Redesigning an antibody Fv against a Cro/CI family regulator

A glycine, the only one at the site, lay in a short loop between helices, flanked by an arginine and a leucine. The target was a bacterial transcriptional regulator of the Cro/CI family, possibly a single domain of it. All structures and binding outcomes here were computed, and none was measured.

Target sequence: MSRAKRAEAKADPADVAIGARIRLFRKARGLSQQALAEVCGVTFQQIQKYERGANRVSGSMMGRIAKAVDRKIAELHGEIAGDPDDQSSLAKLLELAKSQDVQDTLLIMGELSPRDQKVVLAVARTLRDAS

Starting Fv: VH: DVQLQESGPSLVKPSQTLSLTCSVTGDSVTSNNWSWIRKFPGNRLEYMGFVAHLGKVFYNPSLKSRISITRDTSKNQYYLDLNSVTTEDTATYYCANGLLSYWGQGTLVTVSA VL: DIVLTQSPATLSVTPGNSVSLSCRASQSISDELHWYQQKSHESPRLLIKYATESMSGIPSRFSGSGSGTDFTLSINSVETEDFGMYFCQQLFTFPYTFGGGTKLEIK

This is the structural model for those sequences.
Amino acid sequence: MSRAKRAEAKADPADVAIGARIRLFRKARGLSQQALAEVCGVTFQQIQKYERGANRVSGSMMGRIAKAVDRKIAELHGEIAGDPDDQSSLAKLLELAKSQDVQDTLLIMGELSPRDQKVVLAVARTLRDAS
Amino acid sequence: DVQLQESGPSLVKPSQTLSLTCSVTGDSVTSNNWSWIRKFPGNRLEYMGFVAHLGKVFYNPSLKSRISITRDTSKNQYYLDLNSVTTEDTATYYCANGLLSYWGQGTLVTVSA
Amino acid sequence: DIVLTQSPATLSVTPGNSVSLSCRASQSISDELHWYQQKSHESPRLLIKYATESMSGIPSRFSGSGSGTDFTLSINSVETEDFGMYFCQQLFTFPYTFGGGTKLEIK
């Protein structure tokens, strides 16, 4: 494969994971992609590309997005309240966040009661074990 | 727990300004996006606008320059001003957060001579 | 503005039966669609956010499905407390808009 084609074959997993978190935090605030774009001074289409991981978010834009959704920049990078040195957990979260369905599942799970969370987890385990 | 409560007049004369207050408890007025929605007779809902937590405002174009949404951080309140009202502005007015997961109880405002 | 068309306007149902309420958008809105219930003299209650995500405390008989332009709210085994108005709302573009509503009433 040529050097040029290697560079363009897939979206960077880190950019996909950051985009997934942007979408998660934006939706938690009830913001449209258009409203987030206006707050951040970019186009609607640019926010769509960030959320899919199609475009890399610059450091300065990362700061503006984090402020707009009332989150820390570290949370967009995947630092969830916990051990900052847990690189294997970060790598796993980035891998899982590639799927929109997985992202949506995490969001839903976080809003369930503890009892309902246990029910969903039991169903997921049953499906996994039935292979 | 977040609670929202609308207050203001129940009767406003045509051509006057309708002014409503939303009092927020359980959250800071600067830590969320805050919306105004109204329901007309006949069950039609209209999203009027919101103020984002950083202060940028978004207004429904149907209200043009008649609408203003502002905040007072010291009172933990946000406000609706709707200028030059007509009888067609008679509605139940609600405040709500950005996700529309918390709503006030609603206040009926009648515009009549 | 994005127009949301809800059908039917009125749905009469015997408790225990299941129903589906439709919301159709005038353009694709991805999953940016919420469902609300409003009973007489009450404020709207968010049931389902982002097409499929049930809010905490919402009975499991409520579920949402769809994406793009066609969305459905399903109520399995309707209970007497479920009667009232149901609205869909899009958050894809500003101004956000609501559907005209479906009245769910006892048959």

Residues prefixed H: or L: belong to the antibody's heavy or light chain, and unprefixed residues to the target. Numbering runs sequentially along each chain rather than by an antibody convention. Each variant was built on and compared with the incumbent, the best design so far, initially the starting Fv.

The first variant carried H:p.Gly98Phe in CDR-H3, where the glycine had only grazed Arg29 and Gly30. Under this replacement, predicted affinity fell sharply, and the starting design stayed. No reliable complex emerged. Glycine fits tight spaces and allows unusual backbone angles, and either property may have mattered here.

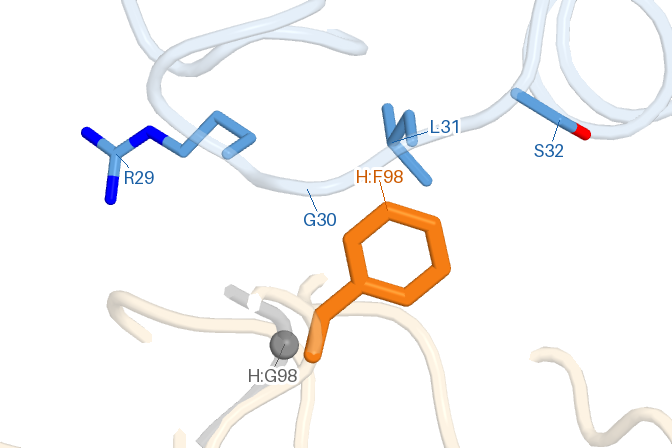
H:p.Gly98Phe overlaid on the earlier pose near Arg29, Gly30, Leu31 and Ser32, with the old residue gray, the new one orange and the target blue. Throughout, dashed lines are the polar contacts of just the one model drawn; only those that persist from model to model count as bonds in the text.

Next, H:p.Leu99Lys was paired with L:p.Glu32Tyr. The leucine had rested on Gly30, and the glutamate had formed salt bridges with Arg23 and Arg26. The predicted interaction suffered badly, and both were discarded. The model could not place the binder with confidence. Adding a positive charge and removing a negative one plausibly suited this basic patch poorly, though their effects could not be separated.

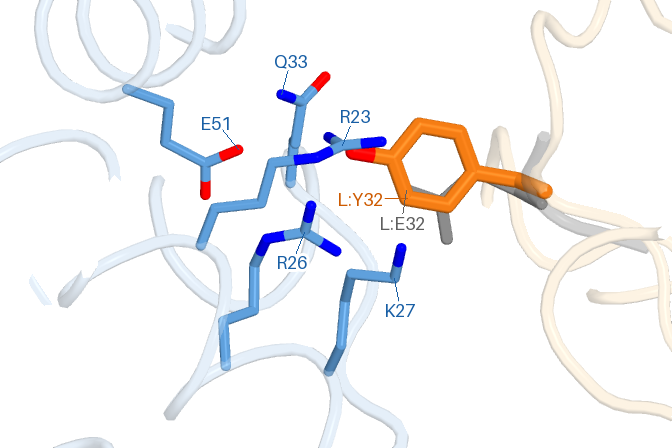
L:p.Glu32Tyr overlaid on the earlier pose near Arg23, Arg26 and Lys27.

In CDR-H2, H:p.His53Asn replaced a histidine that had hydrogen-bonded to the backbone of Lys67 and Ala68 and leaned on Asp70. The sequence containing it was predicted to bind more tightly and became the incumbent. The asparagine kept only the bond to Lys67, while H:Asn33 settled against Leu31 and H:Leu54 against Ala68. A smaller polar side chain perhaps let its neighbours sit closer.

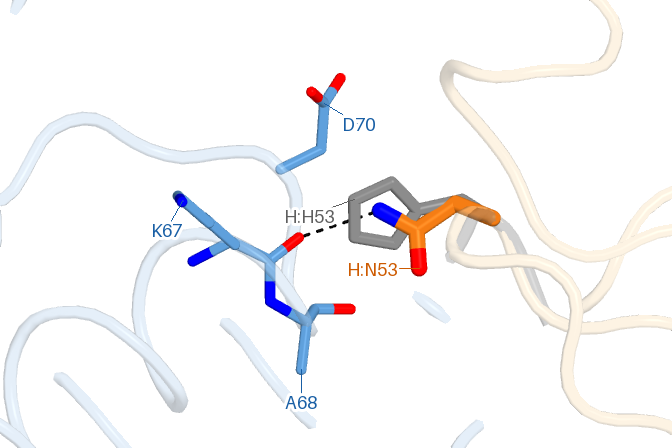
H:p.His53Asn beside Lys67, Ala68 and Asp70, with the old binder overlaid on the new pose.

H:p.Asn32Asp and H:p.Ala52His came together, at residues that had barely reached Arg29 and Val39, respectively. The pair probably improved binding, by the model's estimate, and was carried forward. The aspartate formed a salt bridge with Arg29. The histidine lay against Leu31, Val39 and Ala68 and hydrogen-bonded to the Ala68 backbone, apparently filling space that alanine had left empty. The recently gained packing by H:Asn33 and H:Leu54 disappeared. This variant alone could not show which replacement helped.

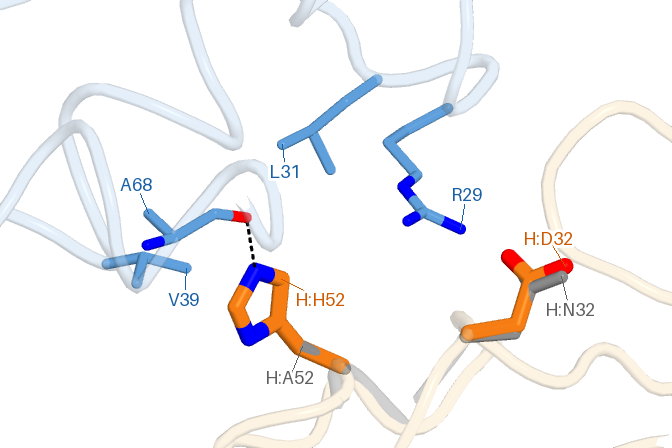
H:p.Ala52His and H:p.Asn32Asp among Arg29, Leu31, Val39 and Ala68, with the old binder overlaid on the new pose.

Another variant combined L:p.Lys49Tyr and L:p.Tyr50Met. The framework lysine had made no lasting target contact, whereas the tyrosine had lain along Lys27 and hydrogen-bonded to its backbone. The computed outcome was a large loss of binding, so neither was kept. No trustworthy pose was found. Methionine lacks tyrosine's ring and hydroxyl, but the bulky framework replacement might also have disturbed the loop.

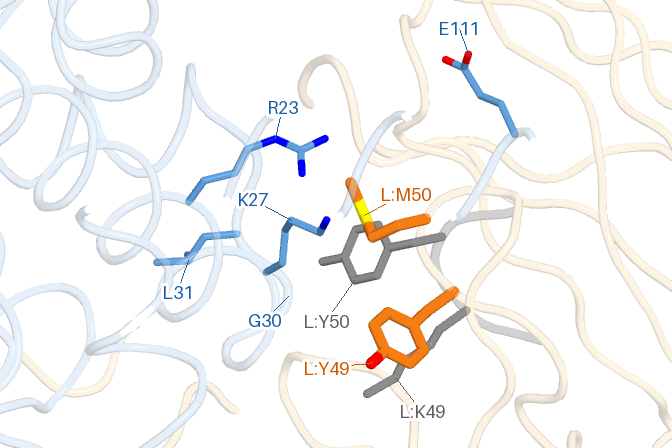
L:p.Tyr50Met and L:p.Lys49Tyr, shown with Arg23, Lys27, Gly30 and Leu31.

L:p.Phe92Tyr added a hydroxyl to a CDR-L3 ring that by then only brushed Ser32 and Phe44. Once it was introduced, the modelled interaction persisted essentially unaltered, and the incumbent stood. The tyrosine skimmed the same residues and Gln48, suggesting that the hydroxyl had room but no firm partner.

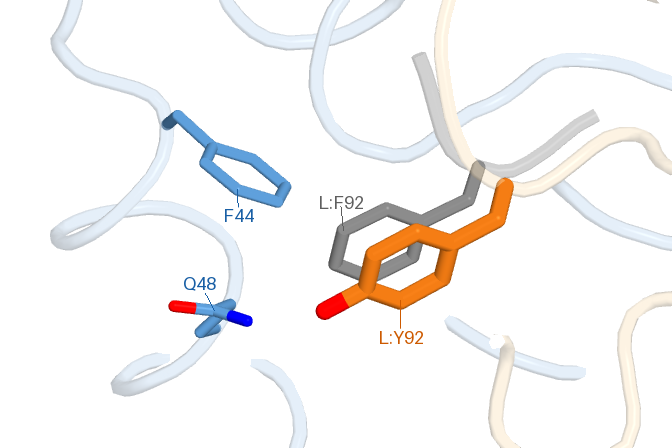
L:p.Phe92Tyr near Phe44 and Gln48.

H:p.Phe58Tyr, L:p.Asp31Glu and L:p.Leu91Phe were then tried together. The phenylalanine had covered Ala35, Glu38 and Val39, the aspartate had paired with Arg23 and Lys27, and the leucine had pressed on Gly30. Under these replacements, expected affinity dropped steeply, and all were set aside. The complex could not be modelled with confidence. Each enlarged a side chain already touching the target, so crowding was a possible cause.

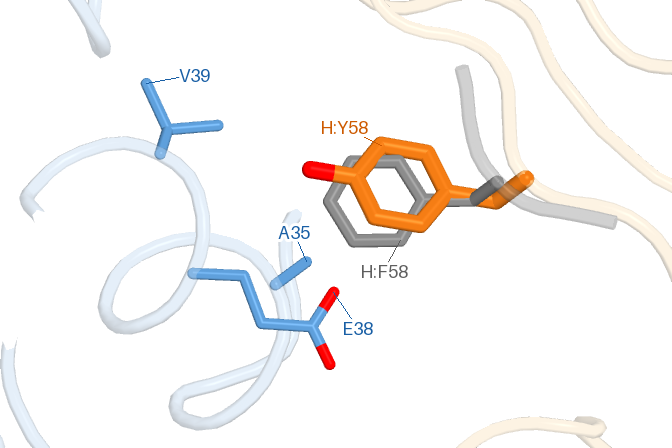
H:p.Phe58Tyr beside Ala35, Glu38 and Val39.

H:p.Asn33Glu altered a CDR-H1 residue by then in only faint contact with Arg29 and Leu31. The predicted interaction was largely unaffected, and the replacement was not adopted. The glutamate formed a salt bridge with Arg29 and lay against Leu31, H:Leu54 regained Ala68, and H:Leu99 made a backbone-to-backbone hydrogen bond with Arg29. However, H:Asp32 lost its own bridge to Arg29, so one acid seemed merely to have displaced another.

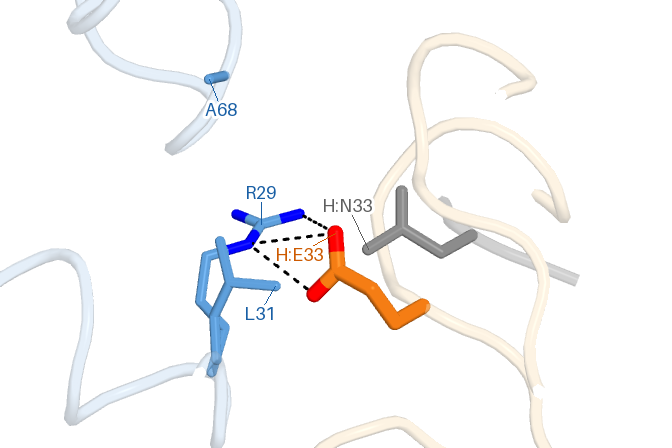
H:p.Asn33Glu near Arg29, Leu31 and Ala68.

L:p.Asp31Glu returned on its own, lengthening the acid that had bridged Arg23 and Lys27. This sequence was predicted to bind with much the same tightness, leaving the incumbent in place. The glutamate held only Arg23, L:Glu53 took up Lys27, and L:Glu32 released Arg26. These flexible charged side chains appeared able to trade partners cheaply. The earlier triple variant's loss was therefore unlikely to have come from this replacement alone.

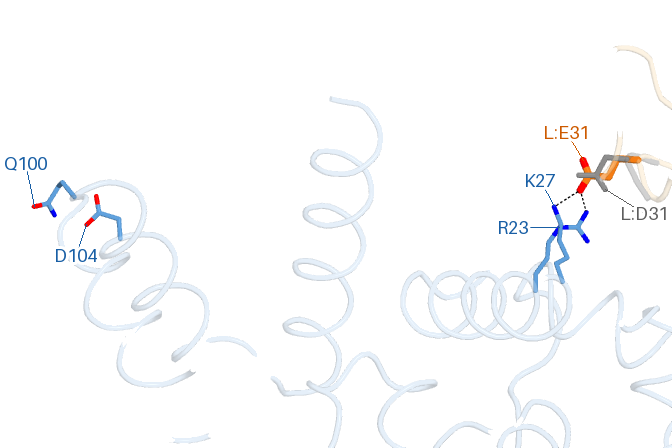
L:p.Asp31Glu near Arg23 and Lys27.

H:p.Asp32Asn restored the original residue in place of the aspartate paired with Arg29. It probably made no difference to modelled binding, and the aspartate stayed. The asparagine scarcely reached Arg29, so the salt bridge looked dispensable, perhaps because shedding water offsets much of an ion pair's attraction. This pointed to H:p.Ala52His as the useful half of the earlier pair.

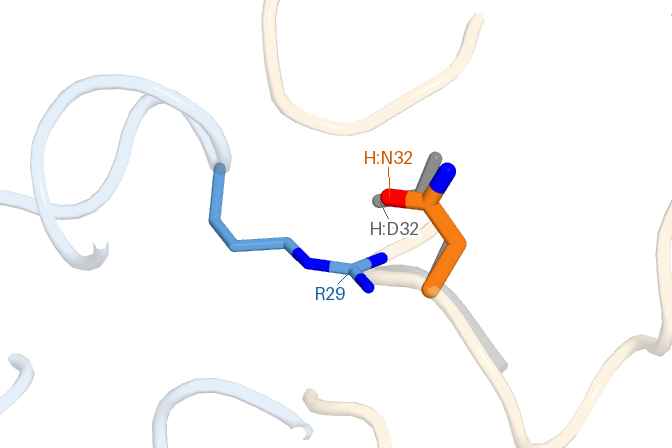
H:p.Asp32Asn beside Arg29.

H:p.Ser31Trp put a large ring on a residue whose backbone had hydrogen-bonded to Arg29. The predicted outcome was a loss of binding, and serine was retained. The backbone bond survived and the ring found no steady partner, so the contacts did not explain the decline.

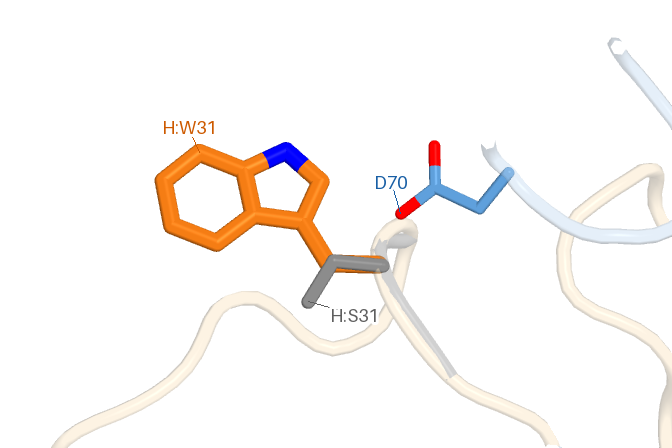
H:p.Ser31Trp, shown with Asp70.

The next variant joined H:p.Lys56Leu, H:p.Leu99Phe and L:p.Tyr50Phe. The lysine had lain across Glu38 and Val39, the leucine had lightly touched Lys27 through Gly30, and the tyrosine had held Lys27 by packing and a backbone hydrogen bond. Once these were introduced, the modelled interaction weakened greatly, and the variant was dropped. H:Leu56 kept the lysine's contacts, H:Phe99 met Ala28, and L:Phe50 stayed on Lys27 without the hydrogen bond. L:Glu32 moved against Lys27, but the L:Asp31 bridge to Arg23, the L:Phe94 backbone bond to Gln34 and the L:Tyr96 packing on Ser32 all vanished. Such scattered losses suggested a shifted light chain, with no single replacement identifiable as the cause.

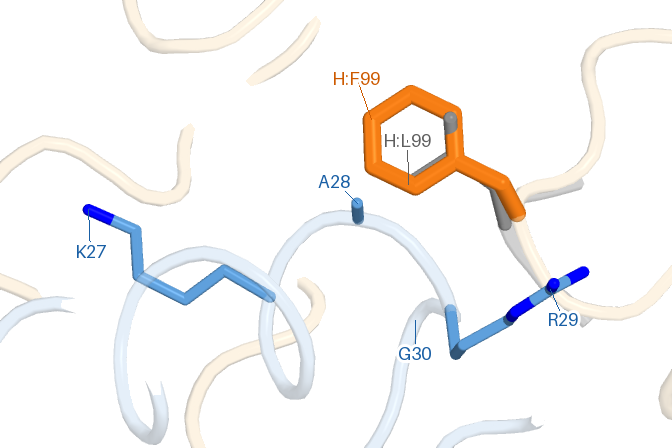
H:p.Leu99Phe beside Lys27, Ala28, Arg29 and Gly30.

H:p.Asp32Asn and L:p.Phe92Tyr were revisited alongside L:p.Phe94Asn. The aspartate had paired with Arg29, L:Phe92 had skimmed Ser32 and Phe44, and L:Phe94 had bonded to Gln34 through its backbone. Under this combination, predicted affinity went up, and the variant became the incumbent. L:Tyr92 now rested on Phe44 and H:Leu99 on Gly30, while H:Asn32 and L:Asn94 only grazed Arg29 and Gln34, respectively. L:Tyr96 lost its bond to the Ser32 backbone. Since the other replacements had been neutral singly, L:p.Phe94Asn may have let CDR-L3 settle better, but it was never tested alone and the effect could have been joint.

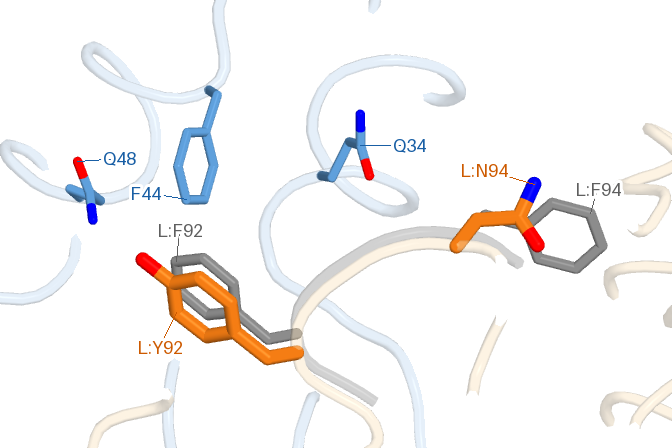
L:p.Phe92Tyr and L:p.Phe94Asn near Gln34, Phe44 and Gln48.

H:p.His52Asn, H:p.Phe58Tyr and H:p.Leu99Asp followed. The histidine had nestled among Leu31, Val39 and Ala68, bonding to the Ala68 backbone, and the phenylalanine had covered Ala35, Glu38 and Val39. The leucine had rested on Gly30, its backbone bonded to that of Arg29. The computed interaction suffered severely, and none was kept. No dependable pose remained. Each replacement put a polar group where a ring or hydrocarbon had packed, which may have been costly.

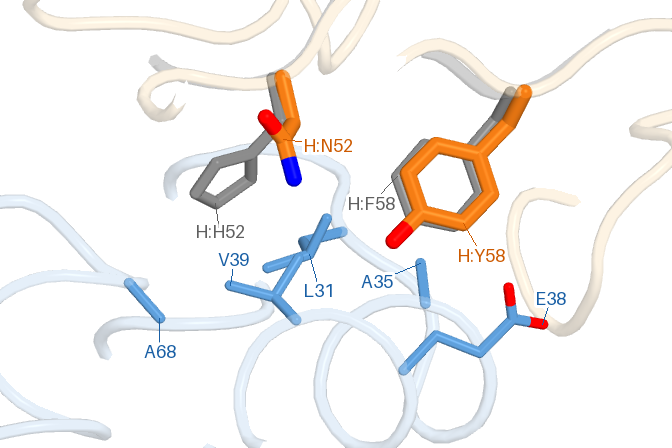
H:p.Phe58Tyr and H:p.His52Asn overlaid on the earlier pose near Leu31, Ala35, Glu38, Val39 and Ala68.

L:p.Tyr50Phe and L:p.Tyr96His changed tyrosines that had both packed and hydrogen-bonded, the former with Lys27 and the latter with Ser32. The sequence containing them was predicted to bind far more loosely and was not retained. L:Phe50 kept only its packing, and L:His96 hardly reached Ser32, although H:Asn33 gained a bond to the Arg29 backbone. The missing hydroxyls were a likely cause. Every variant lacking L:Tyr50 had fared very poorly, though always with other replacements present.

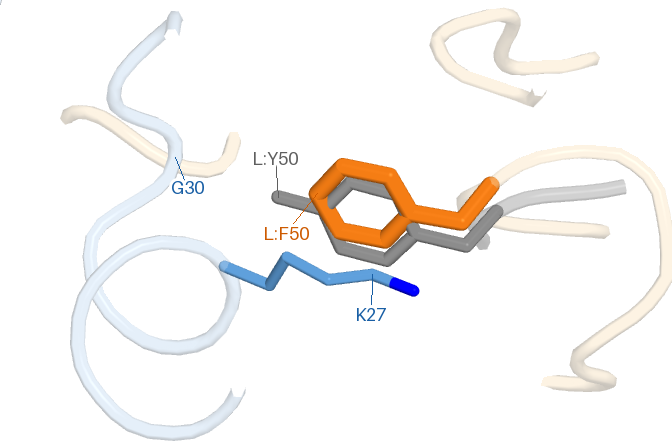
L:p.Tyr50Phe near Lys27 and Gly30.

H:p.His52Ile was combined with H:p.Gly98Asp. The histidine had contacted Leu31, Val39 and Ala68, including the Ala68 backbone bond, while the glycine had just brushed Arg29 and Gly30. The pair probably impaired modelled binding severely, and the incumbent held. The isoleucine touched only Val39, and H:Phe50 lost Leu31. The aspartate lay against Arg29 in a salt bridge, H:Asn33 bonded to the Arg29 backbone, and H:Leu54 reached Ala68, but these gains did not compensate. Poorer packing around Leu31, the loss of glycine, or both could have been responsible.

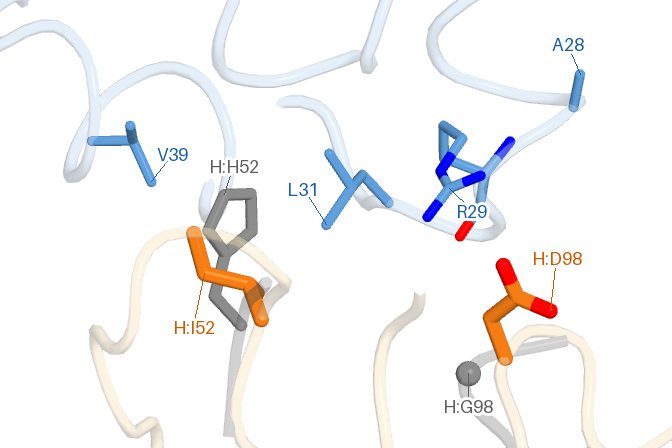
H:p.His52Ile and H:p.Gly98Asp near Ala28, Arg29, Leu31 and Val39, with the old binder overlaid on the new pose.

The best design overall carried H:p.Ala52His, H:p.His53Asn, L:p.Phe92Tyr and L:p.Phe94Asn, with H:Asn32 back as it began. It was predicted to bind far better than the starting Fv, with a confidently modelled interface.

Final Fv: VH: DVQLQESGPSLVKPSQTLSLTCSVTGDSVTSNNWSWIRKFPGNRLEYMGFVHNLGKVFYNPSLKSRISITRDTSKNQYYLDLNSVTTEDTATYYCANGLLSYWGQGTLVTVSA VL: DIVLTQSPATLSVTPGNSVSLSCRASQSISDELHWYQQKSHESPRLLIKYATESMSGIPSRFSGSGSGTDFTLSINSVETEDFGMYFCQQLYTNPYTFGGGTKLEIK

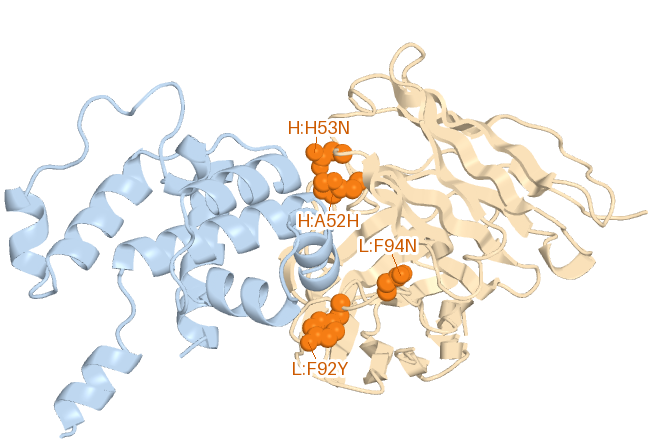
The final complex, with the target pale blue, the binder pale orange and side chains that differ from the start as orange spheres.

The predictions favored close coverage of the nonpolar surface around Leu31, Val39 and Ala68. That meant a ring able to pack and hydrogen-bond at H:His52, a small polar neighbour at H:Asn53, and packing from H:Phe50, H:Lys56 and H:Phe58. Around Gly30 they favored keeping H:Gly98 without a side chain and H:Leu99 aliphatic. In the light chain, the preferred design offered acids at L:Asp31 and L:Glu32 to Arg23, Arg26 and Lys27, and hydroxyl-bearing rings at L:Tyr50 and L:Tyr96 to the Lys27 backbone and Ser32. It also set an aromatic L:Tyr92 against Phe44, with L:Thr93 bonding to Gln34 beside a small, polar L:Asn94.

The predictions argued against large rings in place of H:Gly98 or H:Ser31, and showed no net gain from salt bridges to Arg29. Less certainly, because the replacements came in groups, they disfavored removing the light-chain tyrosine hydroxyls, adding one to H:Phe58, or replacing H:His52, H:Leu99 or L:Glu32.